Student: The target is a T9SS type A sorting domain-containing protein from Candidatus Poseidoniales, possibly just one domain of it, and the binder is a nanobody.

Target sequence: MQNTNYLNILENEDHTPSEYSLLPAYPNPFNGLVNIPFAVPYQTNSKIIIFNVIGQKVNEISIEHFGTGKHTINWNGENELGHDVGSGIYFAQLDIEGARDFQKLVYLK

Starting nanobody: EVQLVESGGGQVETGGSLRLSCQASGSLSSLFSVAWFRQRPGKEREFVATIVIPFDELTYGSSVKGRFTISRDNAKSTVYLQMNSLKPEDTAVYYCYAVSPRSDSWGQGTQVTVSS

A model of the two together, with the target as the first chain:
């Protein structure tokens, strides 16, 4: 027995994205690895940048190789040199021409 | 590039209060964060407080927590630092620092002097 509302929800989740966006990160808080989902309307030069609370970049992750759809990358709480950045509040920024989006990450190692 | 103008510095007695202002040239909503740093005589520039604009997330340096409060007024494109219970060791040049998705900017600084 199918619920019509359930099917409509599934169809909406499969809809092709019309714009780049970040989706809620999980788990959050995280203690080792956080998943950062995002939507891609078309493939282009793009990245996700991780910042601390004073706006210093701690890492970046290229997403330019992802095509149309919804995808997930992860972050392990390390800077570009592979060193742990420590417990705290961090922010993921979607960096692409014309649009910016952010997600708060709470790191509790 | 965002331009930042600090004001509100001056001389005050120990235990006194001052409010610093940092006015941004554009809307605060275009910024990721606005922070206050200070440079005490003979010391490196050190973190004081920050507000992360999209989330209203406030963070304070340990030496000022409980005495200083960061806040904002979007209509005036201004971030404030309310400094209470001032001590001589709070004497410094205070700098506003803003980060946007494309760039970061420092203000010119405003002097705060706390007398005994």

What is the site like?

Tutor: It is largely hydrophobic. The target presents V53, I54, G55 and F102 on loops, and F51, I89, F91 and K104 on strands. Numbering runs sequentially along each chain. Nothing here has been made or measured; all structures and binding effects are predictions. Each mutant is compared with the best design so far, the template.

Student: Is binding preserved with F to P at position 32 plus T to S at position 50? In CDR1, F32 rests against target F51, G55, F91 and F102. In CDR2, T50 touches target V53 and I54 and hydrogen-bonds to the V53 backbone.

Tutor: No, predicted binding is reduced, and no reliable pose emerges. Both edits remove nonpolar surface, but their effects can't be separated here.

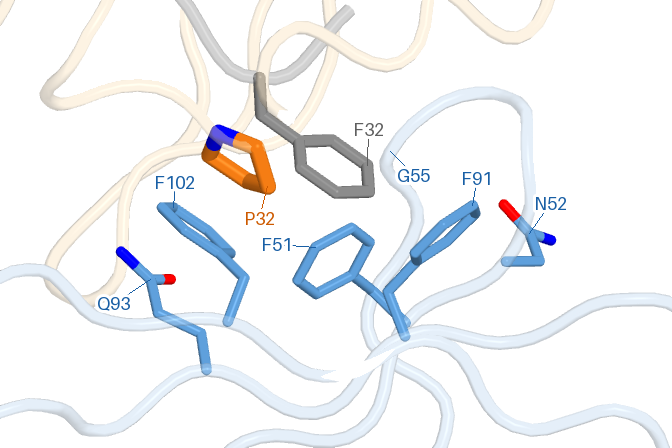
F to P at position 32, with the old side chain gray, the new one orange, and target F51, G55, F91 and F102 blue. Dashes in these pictures mark polar contacts in a single prediction; the discussion ignores those that don't recur across predictions.

Student: Is F to Y at position 55 an improvement or a regression? This CDR2 ring meets target F91, F102, Q103 and K104.

Tutor: A predicted regression, with the binder's placement uncertain. The added hydroxyl may be costly to bury among aromatic rings.

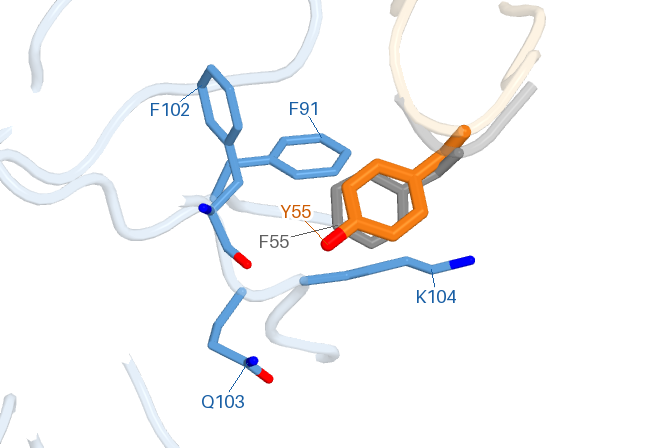
F to Y at position 55, beside target F91, F102, Q103 and K104.

Student: Does binding survive S to L at position 33 intact? This CDR1 serine only grazes target V53, I54 and G55.

Tutor: No, it is predicted to weaken. The pose is unresolved, but leucine may crowd the target loop.

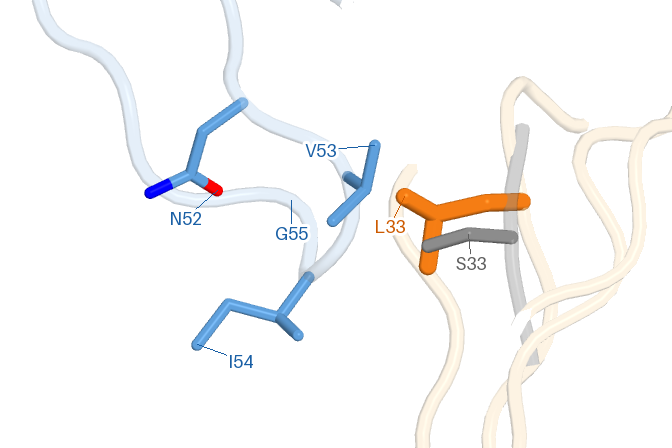
S to L at position 33, beside target V53, I54 and G55.

Student: Is binding preserved with F to I at position 32 plus T to Y at position 50? The old residues meet the target's aromatic patch and V53 loop, respectively.

Tutor: No, computed binding is reduced, with no dependable pose. The lost ring, the added bulk at 50, or both could be responsible.

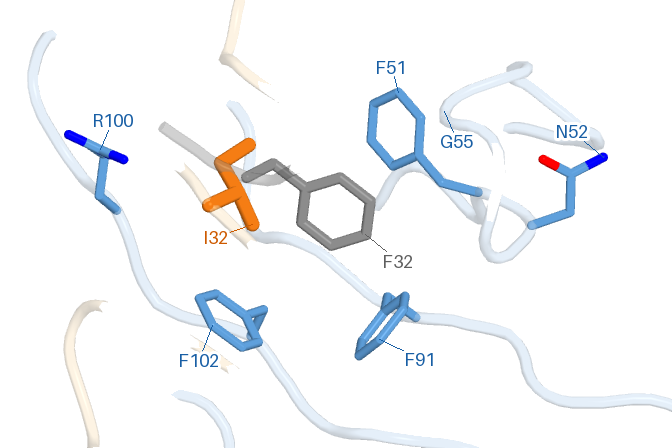
F to I at position 32, near target F51, G55, F91 and F102.

Student: Is L to T at position 58, in CDR2, with D to E at position 104, in CDR3, an improvement or a regression? Neither old residue steadily touches the target.

Tutor: A predicted improvement, and this mutant becomes the template. The new residues make no steady contact either, so contacts don't explain the gain, and neither edit can be credited alone.

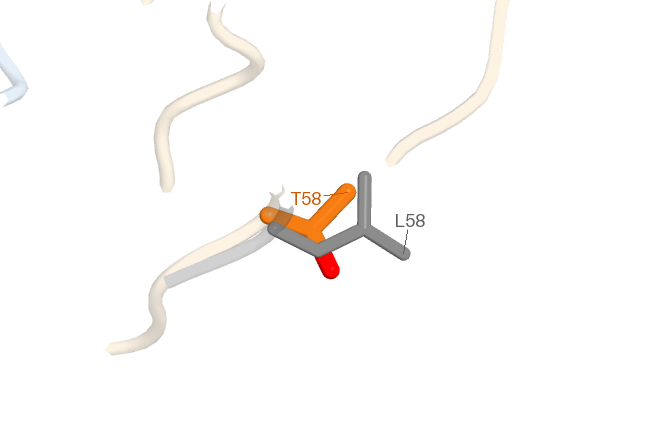
L to T at position 58, with no target residue close enough to draw.

Student: Does binding survive T to S at position 50 alone, where threonine holds target V53 and I54?

Tutor: No, it weakens in the prediction, and the pose is unclear. Serine keeps a hydroxyl, so threonine's methyl probably helps by packing or by orienting the hydrogen bond.

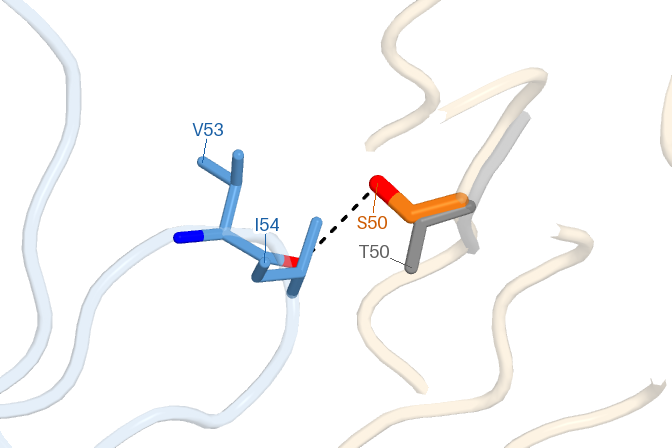
T to S at position 50, beside target V53 and I54.

Student: Is binding preserved with F to W at position 32, where phenylalanine lies against target G55 and the aromatic patch?

Tutor: No, predicted binding is greatly reduced. No trustworthy arrangement appears; the larger indole may not fit.

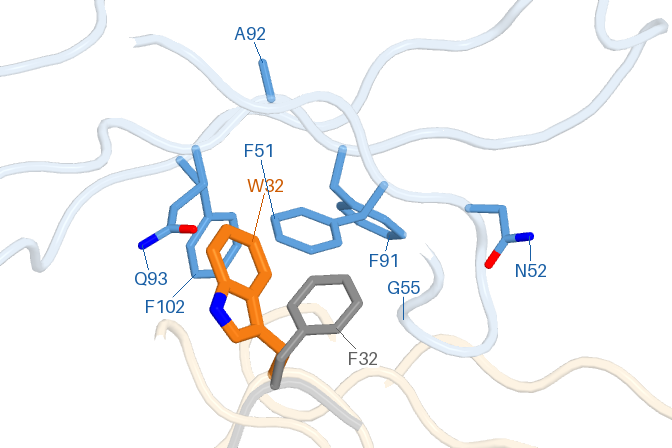
F to W at position 32, near target F51, G55, F91 and F102.

Student: On this template, is S to L at position 33 an improvement or a regression? The serine still just brushes target V53, I54 and G55.

Tutor: Again a predicted regression without a settled pose, consistent with limited room there.

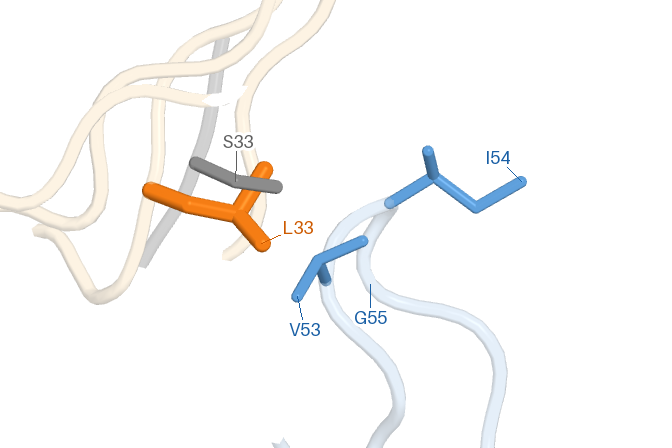
S to L at position 33, facing target V53, I54 and G55.

Student: Does binding survive V to I at position 52 intact? This CDR2 valine sits against target V53 and F91.

Tutor: No, modelled binding weakens sharply. The new contacts are uncertain, but the space may be too snug for another carbon.

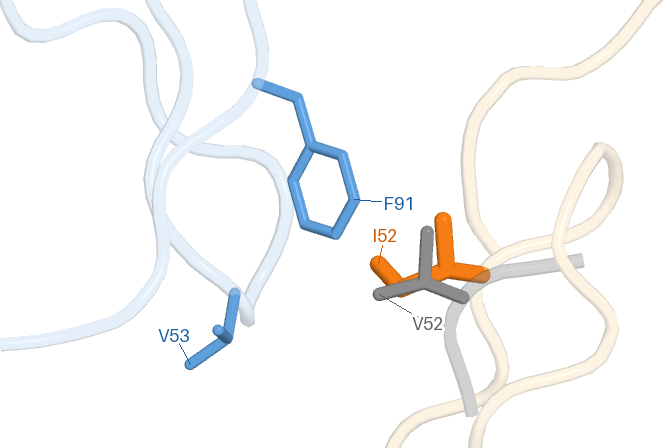
V to I at position 52, beside target V53 and F91.

Student: Is binding preserved with V to S at position 99? This CDR3 valine touches target G55.

Tutor: Preserved and improved, by prediction, so the edit joins the template. S99 hydrogen-bonds to the backbone of target I54, and binder Y97 now leans on I54, though binder P54 leaves target F102 and binder F55 leaves target Q103. A small polar residue probably suits this exposed backbone.

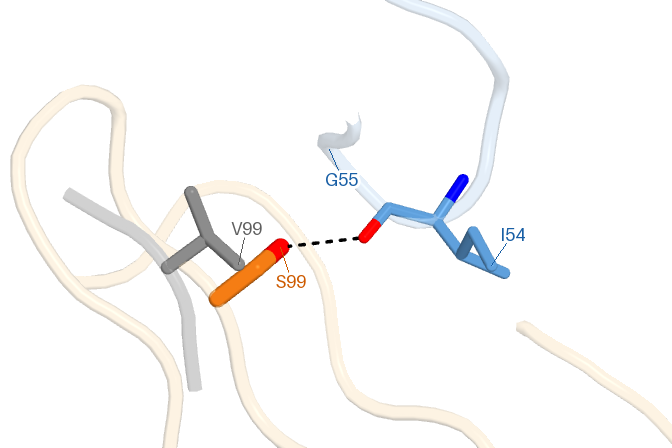
V to S at position 99, beside target I54 and G55.

Student: Is S to F at position 99 an improvement or a regression, given serine's bond to target I54?

Tutor: A large predicted regression. F99 trades that bond for contact with target F51 and G55, and binder P101 reaches target F102. However, binder E57 comes off target I89, and binder Y97 off target I54. The ring may wedge the interface out of position.

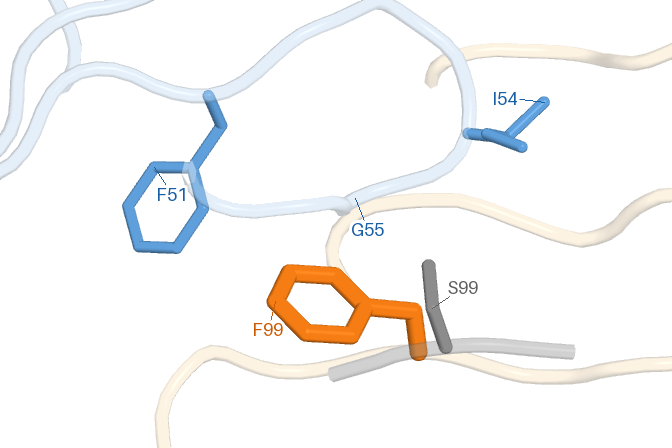
S to F at position 99, near target F51, I54 and G55.

Student: Does binding survive P to L at position 101 intact? In the template, this CDR3 proline touches target F51.

Tutor: Yes, and it is predicted to improve greatly, making this mutant the template. L101 spans target F51, G55 and F102. That broader hydrophobic coverage apparently outweighs losing the hydrogen bond from binder S99.

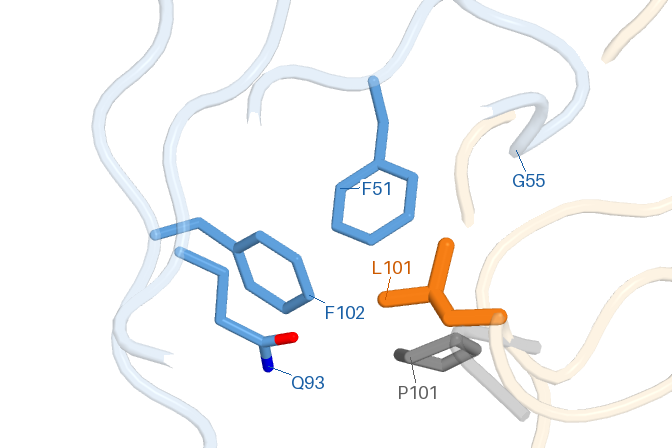
P to L at position 101, near target F51, G55 and F102.

Student: Is binding preserved with F to I at position 32 plus T to S at position 50? F32 now meets target G55, F91 and F102, while T50 still holds target V53 and I54.

Tutor: No, computed binding is reduced. I32 touches only target F51, and S50 keeps the hydrogen bond without the packing. Binder L101 loses target F51 and G55, while binder S33 switches its backbone bond from target I54 to V53. New contacts from binder F55 and E57 seemingly can't offset the thinner packing.

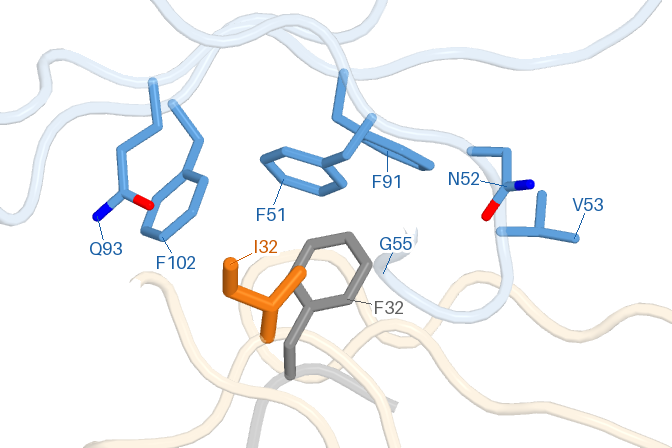
F to I at position 32, near target F51, G55, F91 and F102.

Student: Is S to Y at position 33 an improvement or a regression? The template's serine nestles against target I54 and hydrogen-bonds to its backbone.

Tutor: A large predicted regression, with no clear placement. Tyrosine has a hydroxyl too, but probably holds it too far out, on too bulky a ring.

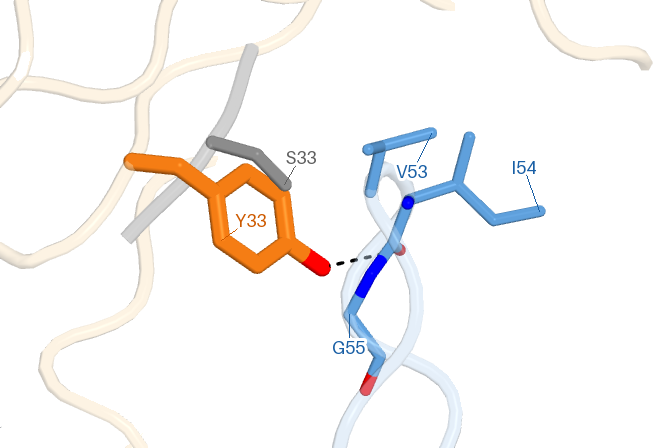
S to Y at position 33, beside target V53, I54 and G55.

Student: Does binding survive S to Y at position 30, a CDR1 residue without steady target contact?

Tutor: Yes, essentially intact in the prediction, and the template stays. Y30 makes no lasting contact either, which may explain the tolerance, although binder F55 loses target K104.

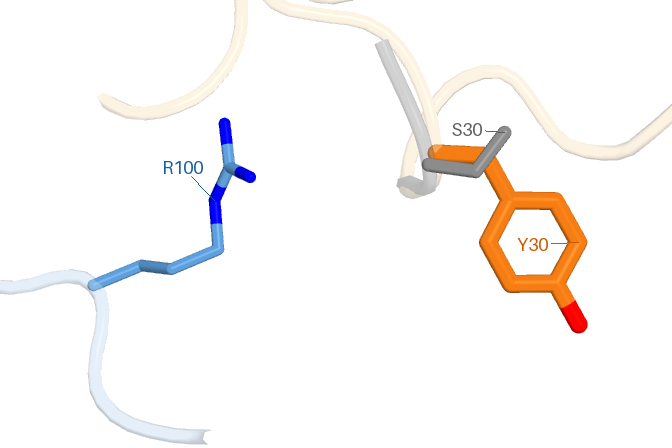
S to Y at position 30, with target R100.

Student: Is binding preserved with S to Q at position 33, where serine bonds to the backbone of target I54?

Tutor: No, predicted binding falls steeply, and the pose is undetermined. With leucine and tyrosine also faring worse, size looks like the problem regardless of polarity.

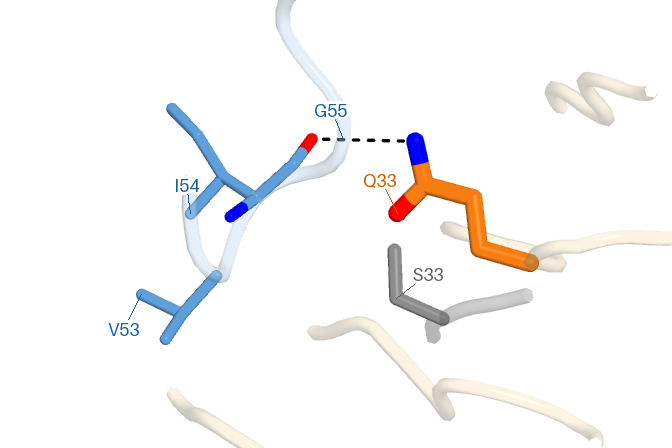
S to Q at position 33, beside target V53, I54 and G55.

Student: Is F to Q at position 32 an improvement or a regression? The ring covers target G55, F91 and F102.

Tutor: A predicted regression. Q32 touches target F51 and F91 and hydrogen-bonds to target Q93. Binder S99 regains its bond, binder S33 shifts its bond to target V53, and binder F55 reaches target Q103, but binder L101 loses target G55 and F102. Extra hydrogen bonds apparently don't replace aromatic packing.

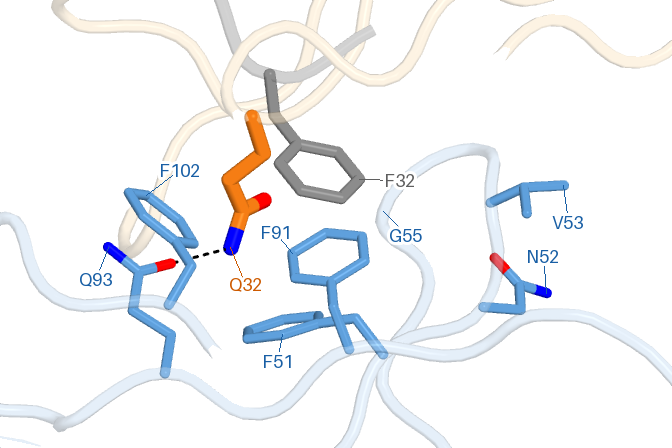
F to Q at position 32, near target F51, F91, Q93 and F102.

Student: Which design comes out best?

Tutor: The one carrying L to T at position 58, V to S at position 99, P to L at position 101 and D to E at position 104. Its predicted binding is far better than the starting nanobody's, and its interface is modelled with confidence.

Final sequence: EVQLVESGGGQVETGGSLRLSCQASGSLSSLFSVAWFRQRPGKEREFVATIVIPFDETTYGSSVKGRFTISRDNAKSTVYLQMNSLKPEDTAVYYCYASSLRSESWGQGTQVTVSS

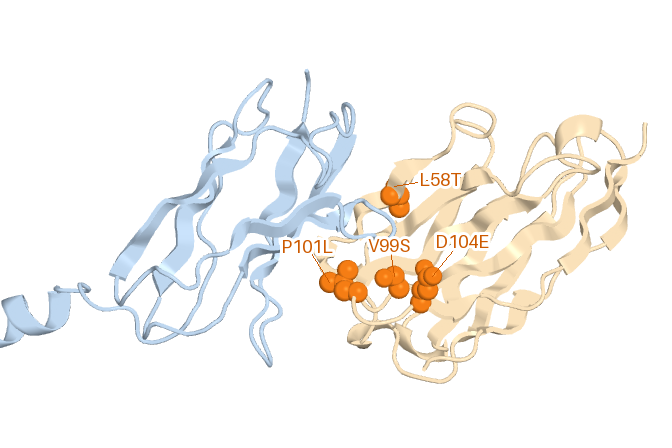
The final complex, with the target pale blue, the binder pale orange, and side chains that differ from the start as orange spheres.

Student: What does this target want from a binder?

Tutor: The predictions favor a close fit around the target's V53–G55 loop. Binder F37, F47 and Y97 surround target I54, binder T50 and V52 cover target V53, and binder S33, T50 and Y97 hydrogen-bond to the loop's backbone. The neighboring aromatic patch takes hydrophobic side chains: phenylalanine at binder positions 32 and 55, and leucine at 101. Binder E57 adds a salt bridge to target K104, though no mutant probes it.

On the binder, the predictions also favor small serines at 33 and 99, threonine at 50 and valine at 52. They argue against extra bulk at those positions, trimming the methyl from T50, adding a hydroxyl to F55, or replacing F32 with a larger ring or a polar chain.